# Shaping a nanobody against a bacterial antitoxin

A tyrosine stood out on the surface we are about to explore, the only aromatic residue among charged, polar and aliphatic neighbors. It sat in a loop of our target, a bacterial antitoxin.

The target sequence: MDRSEKKLLFDISTAIENIENYIGPQKVFEEYDSNAMLQDAVERNIEIIGEAVNRLLGINPDIKITNSRRIVDARNKIIHGYDTIENSQIWGIIIIHLPVLKAEVDHLLAK

The starting nanobody: DVQLVESGGGLVQPGGSLRLSCAASESIFRSRSLAWYRQGPGEQRELVAVIKLSGRTGYADSVKGRFTISRDNAKNMVYLLMSNLRPEDTAVYYCNRRDRDPWGQGTQVTVSS

Every structure and every effect on binding described here was predicted by computation, and none was measured. A script chose the edits, and each candidate was built on the running best and compared with it. Numbering ran sequentially along each chain, without an antibody scheme.

## The binder's three loops

The first candidate carried Arg98→Val in CDR3 and was disfavored by the calculation. A long, charged side chain became a short, branched one, but neither version of the nanobody could be placed reliably on the target, so no contacts explained the result.

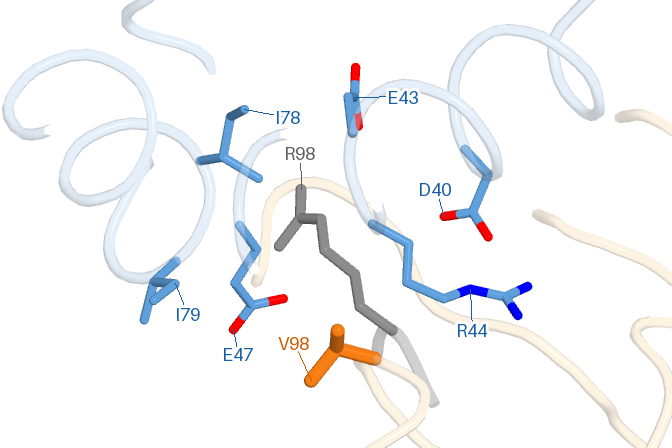
Arg98→Val near target Glu43, Arg44 and Ile78, with the old side chain gray, the new one orange and target residues blue. Only one of the repeated predictions is pictured each time, with dashes for its possible hydrogen bonds; a bond that most other predictions lack is treated as absent in the text.

With Arg32→Asn in CDR1, predicted affinity fell. The binding arrangement was again uncertain both before and after the edit, leaving the cause open. The starting nanobody remained the running best.

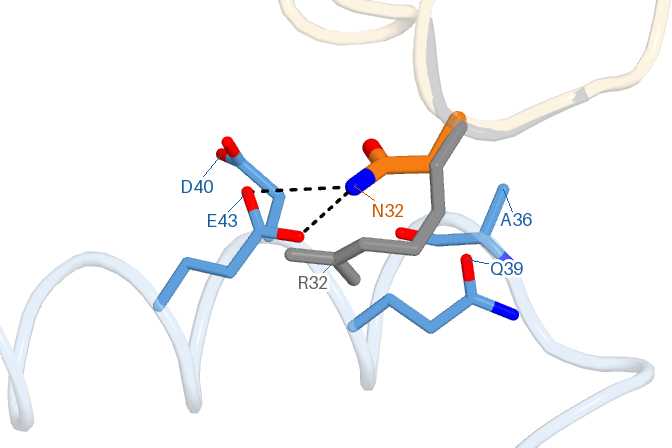
Arg32→Asn near target Gln39, Asp40 and Glu43, with the old binder laid onto the new pose.

Next came Leu53→Arg in CDR2, and the modelled interface improved. The nanobody now took up a defined position, with its Arg53 against that loop tyrosine, the target's Tyr82. Arginine's flat, charged tip suits an aromatic ring, and the target's nearby Asp83 may have made a positive charge welcome. This edit was carried forward.

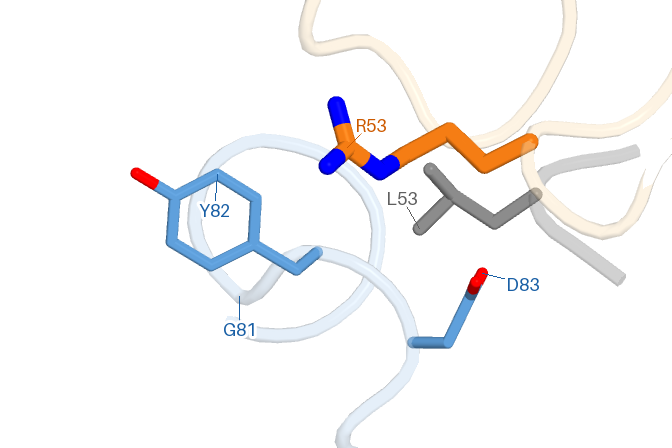
Leu53→Arg beside target Gly81, Tyr82 and Asp83.

## CDR2 and the surface around target Ala36

Gly58→Tyr, also in CDR2, made predicted affinity fall sharply. The glycine had only grazed the target's Ala36 and Met37, and with tyrosine the complex lost its defined arrangement. Perhaps there was no room for a ring.

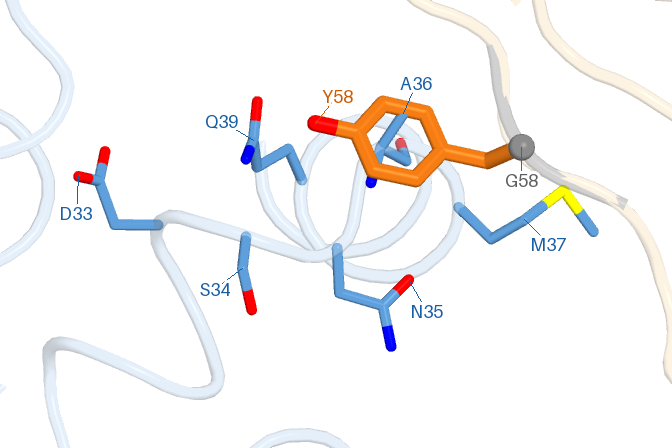
Gly58→Tyr laid onto the earlier design's pose, near target Asn35, Ala36 and Met37.

Gly58→Phe was strongly disfavored by the calculation, and it too left the nanobody without a reliable placement. Since phenylalanine lacks tyrosine's hydroxyl, that group was unlikely to be the problem. Bulk, or the loss of glycine's backbone freedom, fitted both results.

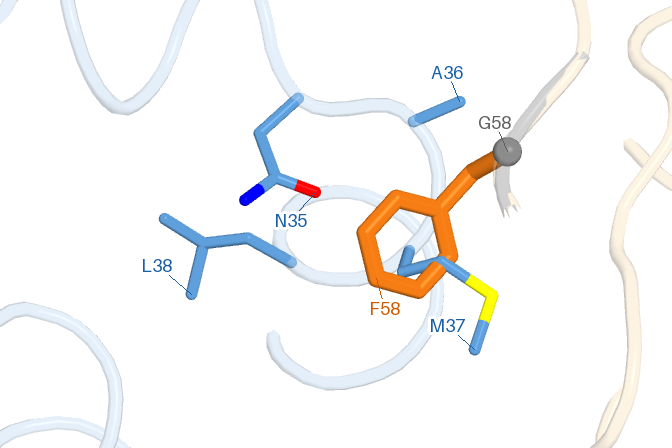
Gly58→Phe laid onto the earlier design's pose, near target Ala36, Met37 and Leu38.

Under Arg56→Thr/Gly58→Met, the modelled interface deteriorated severely. The binder's Arg56 had rested against target Ser34 and hydrogen-bonded to the backbone of Asp33 and Ser34, whereas the variant had no dependable arrangement. The edits could not be separated, although the result agreed with a need for glycine at position 58.

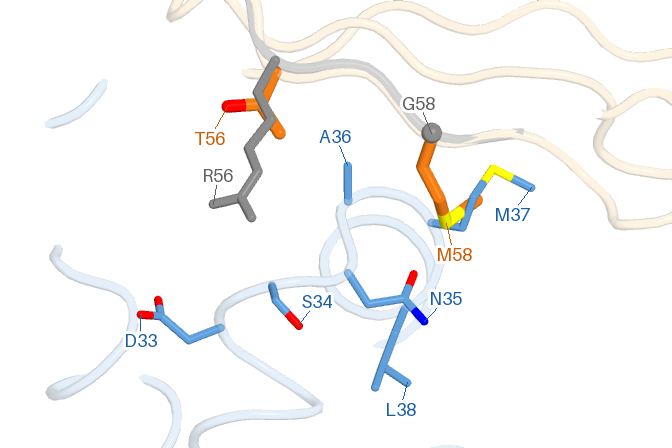
Arg56→Thr/Gly58→Met laid onto the earlier design's pose, near target Asp33, Ser34, Ala36 and Met37.

With Arg56→Leu, predicted affinity rose substantially. Leucine gave up arginine's hydrogen bonds and lay along the target's Ser34, Asn35 and Ala36. Exposed hydrogen bonds compete with water, so covering this stretch with a nonpolar side chain may have been worth more.

The contacts also shifted elsewhere. The binder's Arg32 gained a hydrogen bond to target Asn87 and its Lys52 settled against Gln39, while its Arg30 and Arg53 stopped leaning on Tyr82. Leu56 joined Arg53 in the running best.

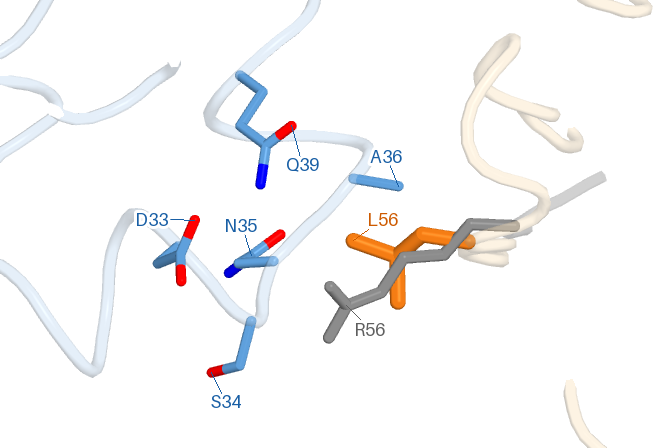
Arg56→Leu beside target Ser34, Asn35 and Ala36.

The CDR2 pair Leu56→Arg/Tyr59→Leu was expected to reduce affinity greatly. The restored arginine bonded to the backbone of target Asp33 but gave up leucine's packing. The binder's Arg32 lost its bond to Asn87, and its Lys52 traded packing against Gln39 for a hydrogen bond. Position 59 only brushed target Met37 with either side chain. Undoing the previous edit was a plausible cause, though a cost at position 59 could not be excluded.

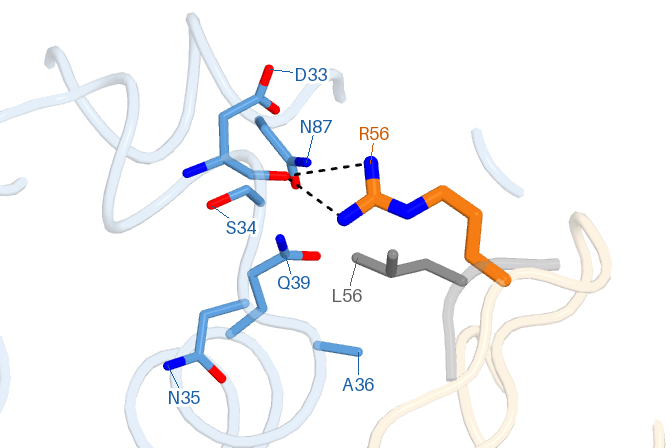
Leu56→Arg near target Asp33, Ser34, Asn35 and Ala36.

Lys52→Arg/Leu56→Met, in the same loop, was favored by the calculation. Like the lysine, Arg52 touched target Ala36 and formed a salt bridge with Glu43, but it met Gln39 through a hydrogen bond instead of packing. Met56 covered the same residues as leucine, and the bond from binder Arg32 to Asn87 disappeared. Arginine's broad tip can serve an acid and an amide together, which may have helped, but neither edit was tested alone here. Both were kept.

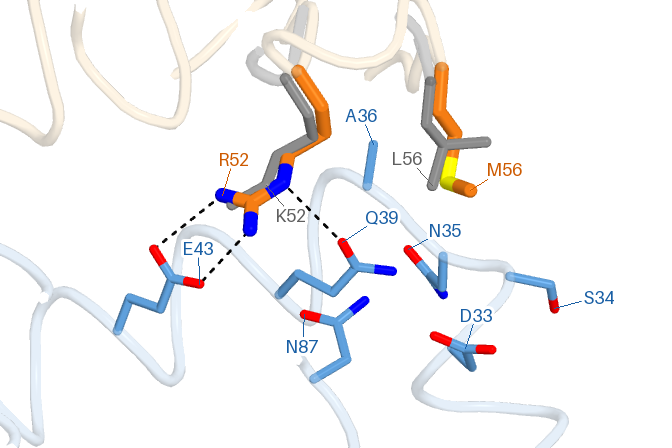
Lys52→Arg/Leu56→Met near target Ser34, Ala36, Gln39 and Glu43.

## CDR3 and the target's paired isoleucines

The modelled interface improved with Arg98→Met/Arg100→Leu. The binder's Arg98 had been well connected, with salt bridges to target Glu43 and Glu47 and hydrogen bonds to Arg44 and the backbone of Ile78. Met98 simply nestled against Glu43 and Ile78. At position 100, contact moved from target Ile79 to Glu47, and the binder's Arg52 gained packing against Gln39.

How could salt bridges be so dispensable? Burying a charge means stripping away water, and the target's Arg44 may also have repelled the arginines. That remained an inference about the pair, and both edits went forward.

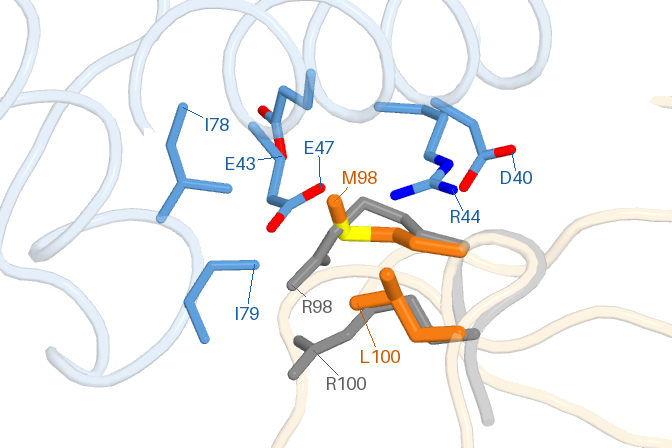
Arg98→Met/Arg100→Leu among target Glu43, Arg44, Glu47, Ile78 and Ile79.

Ser27→Met/Met98→Tyr was expected to enhance affinity. Tyr98 kept methionine's contacts with target Glu43 and Ile78 and extended them to Arg44 and Ile79. It also hydrogen-bonded to Glu43 and, through its backbone, to Arg44. Elsewhere, binder Arg32 regained its bond to Asn87, and binder Arg97 bonded to the backbone of Ile79.

In CDR1, Ser27 had skimmed target Tyr82, while Met27 made no lasting contact. A ring with a polar tip seemed well suited to the partly greasy, partly charged patch at position 98, but no candidate isolated its contribution. Both edits entered the running best.

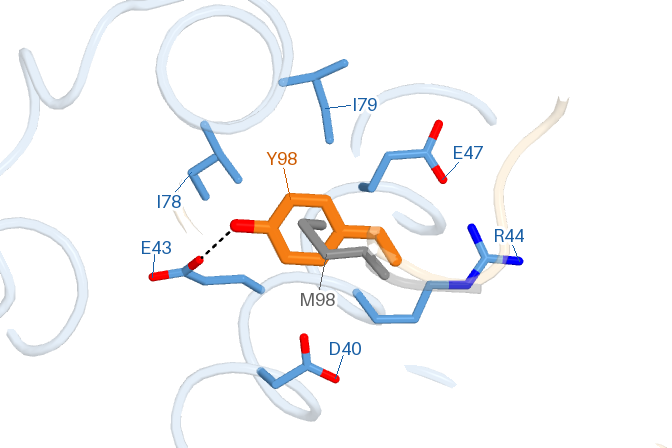
Met98→Tyr among target Glu43, Arg44, Ile78 and Ile79.

## The target's tyrosine loop

Arg53→Thr left predicted affinity essentially unchanged. By now the binder's Arg53 lay against target Asp83 in a salt bridge, and threonine scarcely reached that residue. The bridge apparently added little in this setting, though the running best retained arginine.

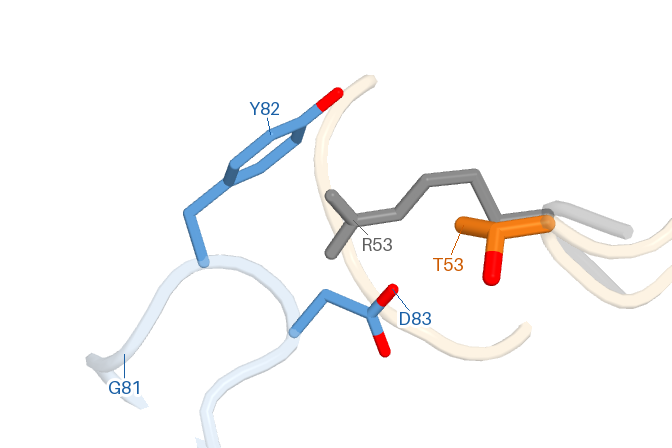
Arg53→Thr beside target Gly81, Tyr82 and Asp83.

Arg53→Pro was heavily disfavored by the calculation, and the nanobody could no longer be placed with confidence. Threonine had shown that the bridge to target Asp83 was expendable, so the likelier cause lay in the backbone. Proline restricts its angles and removes its amide hydrogen, which could have distorted CDR2.

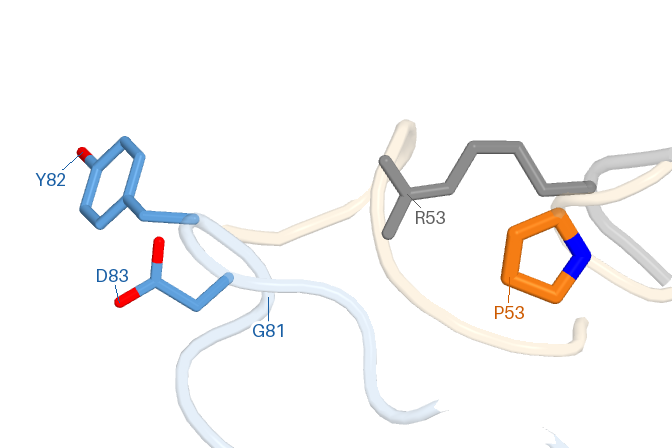
Arg53→Pro beside target Gly81, Tyr82 and Asp83.

## Along the target's helix and its edges

With Ser33→Thr/Val50→Tyr, predicted affinity fell steeply. Ser33 in CDR1 had hydrogen-bonded to target Asp40, and Val50 in CDR2 had fitted against Ala36, Met37 and Asp40. No trustworthy arrangement emerged for the variant. Both edits added bulk around the same aspartate, suggesting crowding, but either could have been responsible.

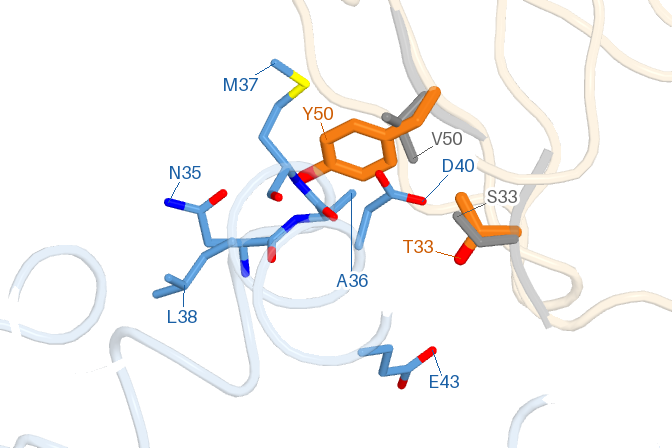
Ser33→Thr/Val50→Tyr laid onto the earlier design's pose, near target Ala36, Met37 and Asp40.

Arg30→Tyr/Leu100→Asn made the modelled interface deteriorate markedly. In CDR1, Arg30 had been lying against target Tyr82 and hydrogen-bonding to it, whereas Tyr30 only grazed Gly81. In CDR3, Leu100 had covered target Glu47 and Ile79, and Asn100 replaced that packing with hydrogen bonds to Arg44 and Glu47.

The binder also lost the bonds from its Arg32 to Asn87 and its Arg97 to Ile79, along with the contact between its Met56 and Asn35. The new polar contacts evidently did not compensate, although each edit's share of the loss was unknown.

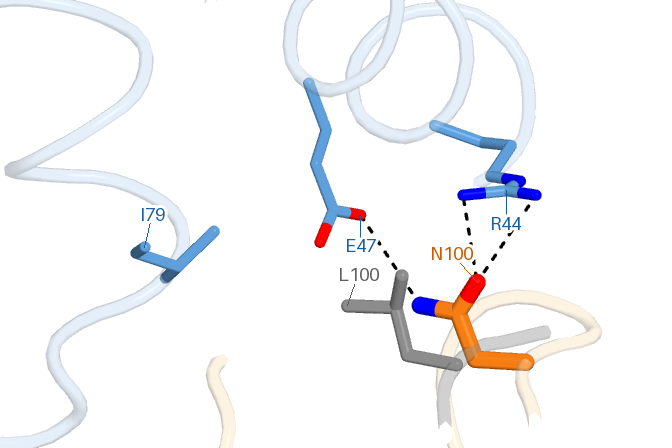
Leu100→Asn near target Arg44, Glu47 and Ile79.

Met56→Leu was neither favored nor disfavored by the calculation. Both side chains covered the target's Ser34, Asn35 and Ala36, and methionine stayed. Their equivalence suggested that the earlier gain from Lys52→Arg/Leu56→Met owed more to the arginine, though other positions had changed since then.

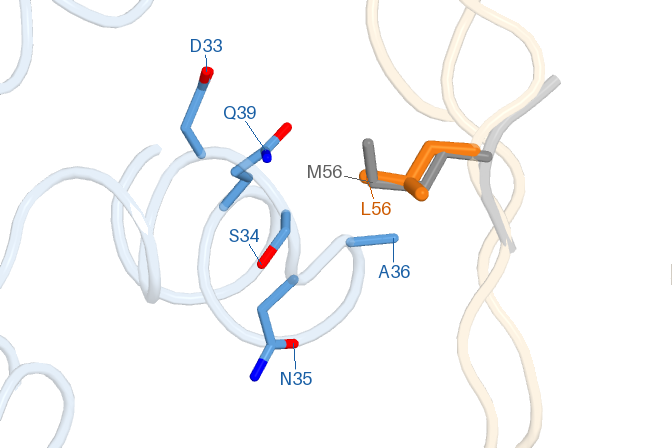
Met56→Leu beside target Ser34, Asn35 and Ala36.

## The whole interface

The best design overall carried Ser27→Met/Lys52→Arg/Leu53→Arg/Arg56→Met/Arg98→Tyr/Arg100→Leu. The calculation favored it strongly over the starting nanobody, and its interface was predicted with confidence.

Its sequence: DVQLVESGGGLVQPGGSLRLSCAASEMIFRSRSLAWYRQGPGEQRELVAVIRRSGMTGYADSVKGRFTISRDNAKNMVYLLMSNLRPEDTAVYYCNRYDLDPWGQGTQVTVSS

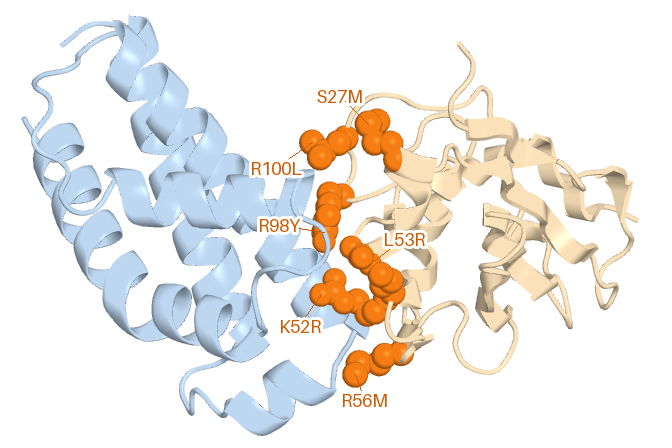
The whole final complex, with the target pale blue, the binder pale orange and the side chains that differ from the start as orange spheres.

So what did this target want from a binder? The predictions favored nonpolar or aromatic side chains at two patches. Against target Ser34, Asn35 and Ala36, binder position 56 did best with leucine or methionine. Around target Ile78 and Ile79 and the adjoining charged helix, the preferred combination was tyrosine at position 98 and leucine at 100, each introduced alongside another edit.

The favored design met the polar surface with arginines. Its Arg52 engaged target Gln39 and Glu43, its Arg32 reached Glu43, Asp83 and Asn87, and its Arg30 held Tyr82. Position 53 was more forgiving, accepting threonine as readily as arginine. Near target Ala36, Met37 and Asp40, the predictions favored keeping the binder's compact Ser33, Val50 and Gly58.

They argued against adding bulk to that compact group, placing proline at position 53, or returning arginine to position 56. Even on this charged surface, candidates that held hydrogen bonds or salt bridges in place of nonpolar packing at the two patches tended to have lower predicted affinity.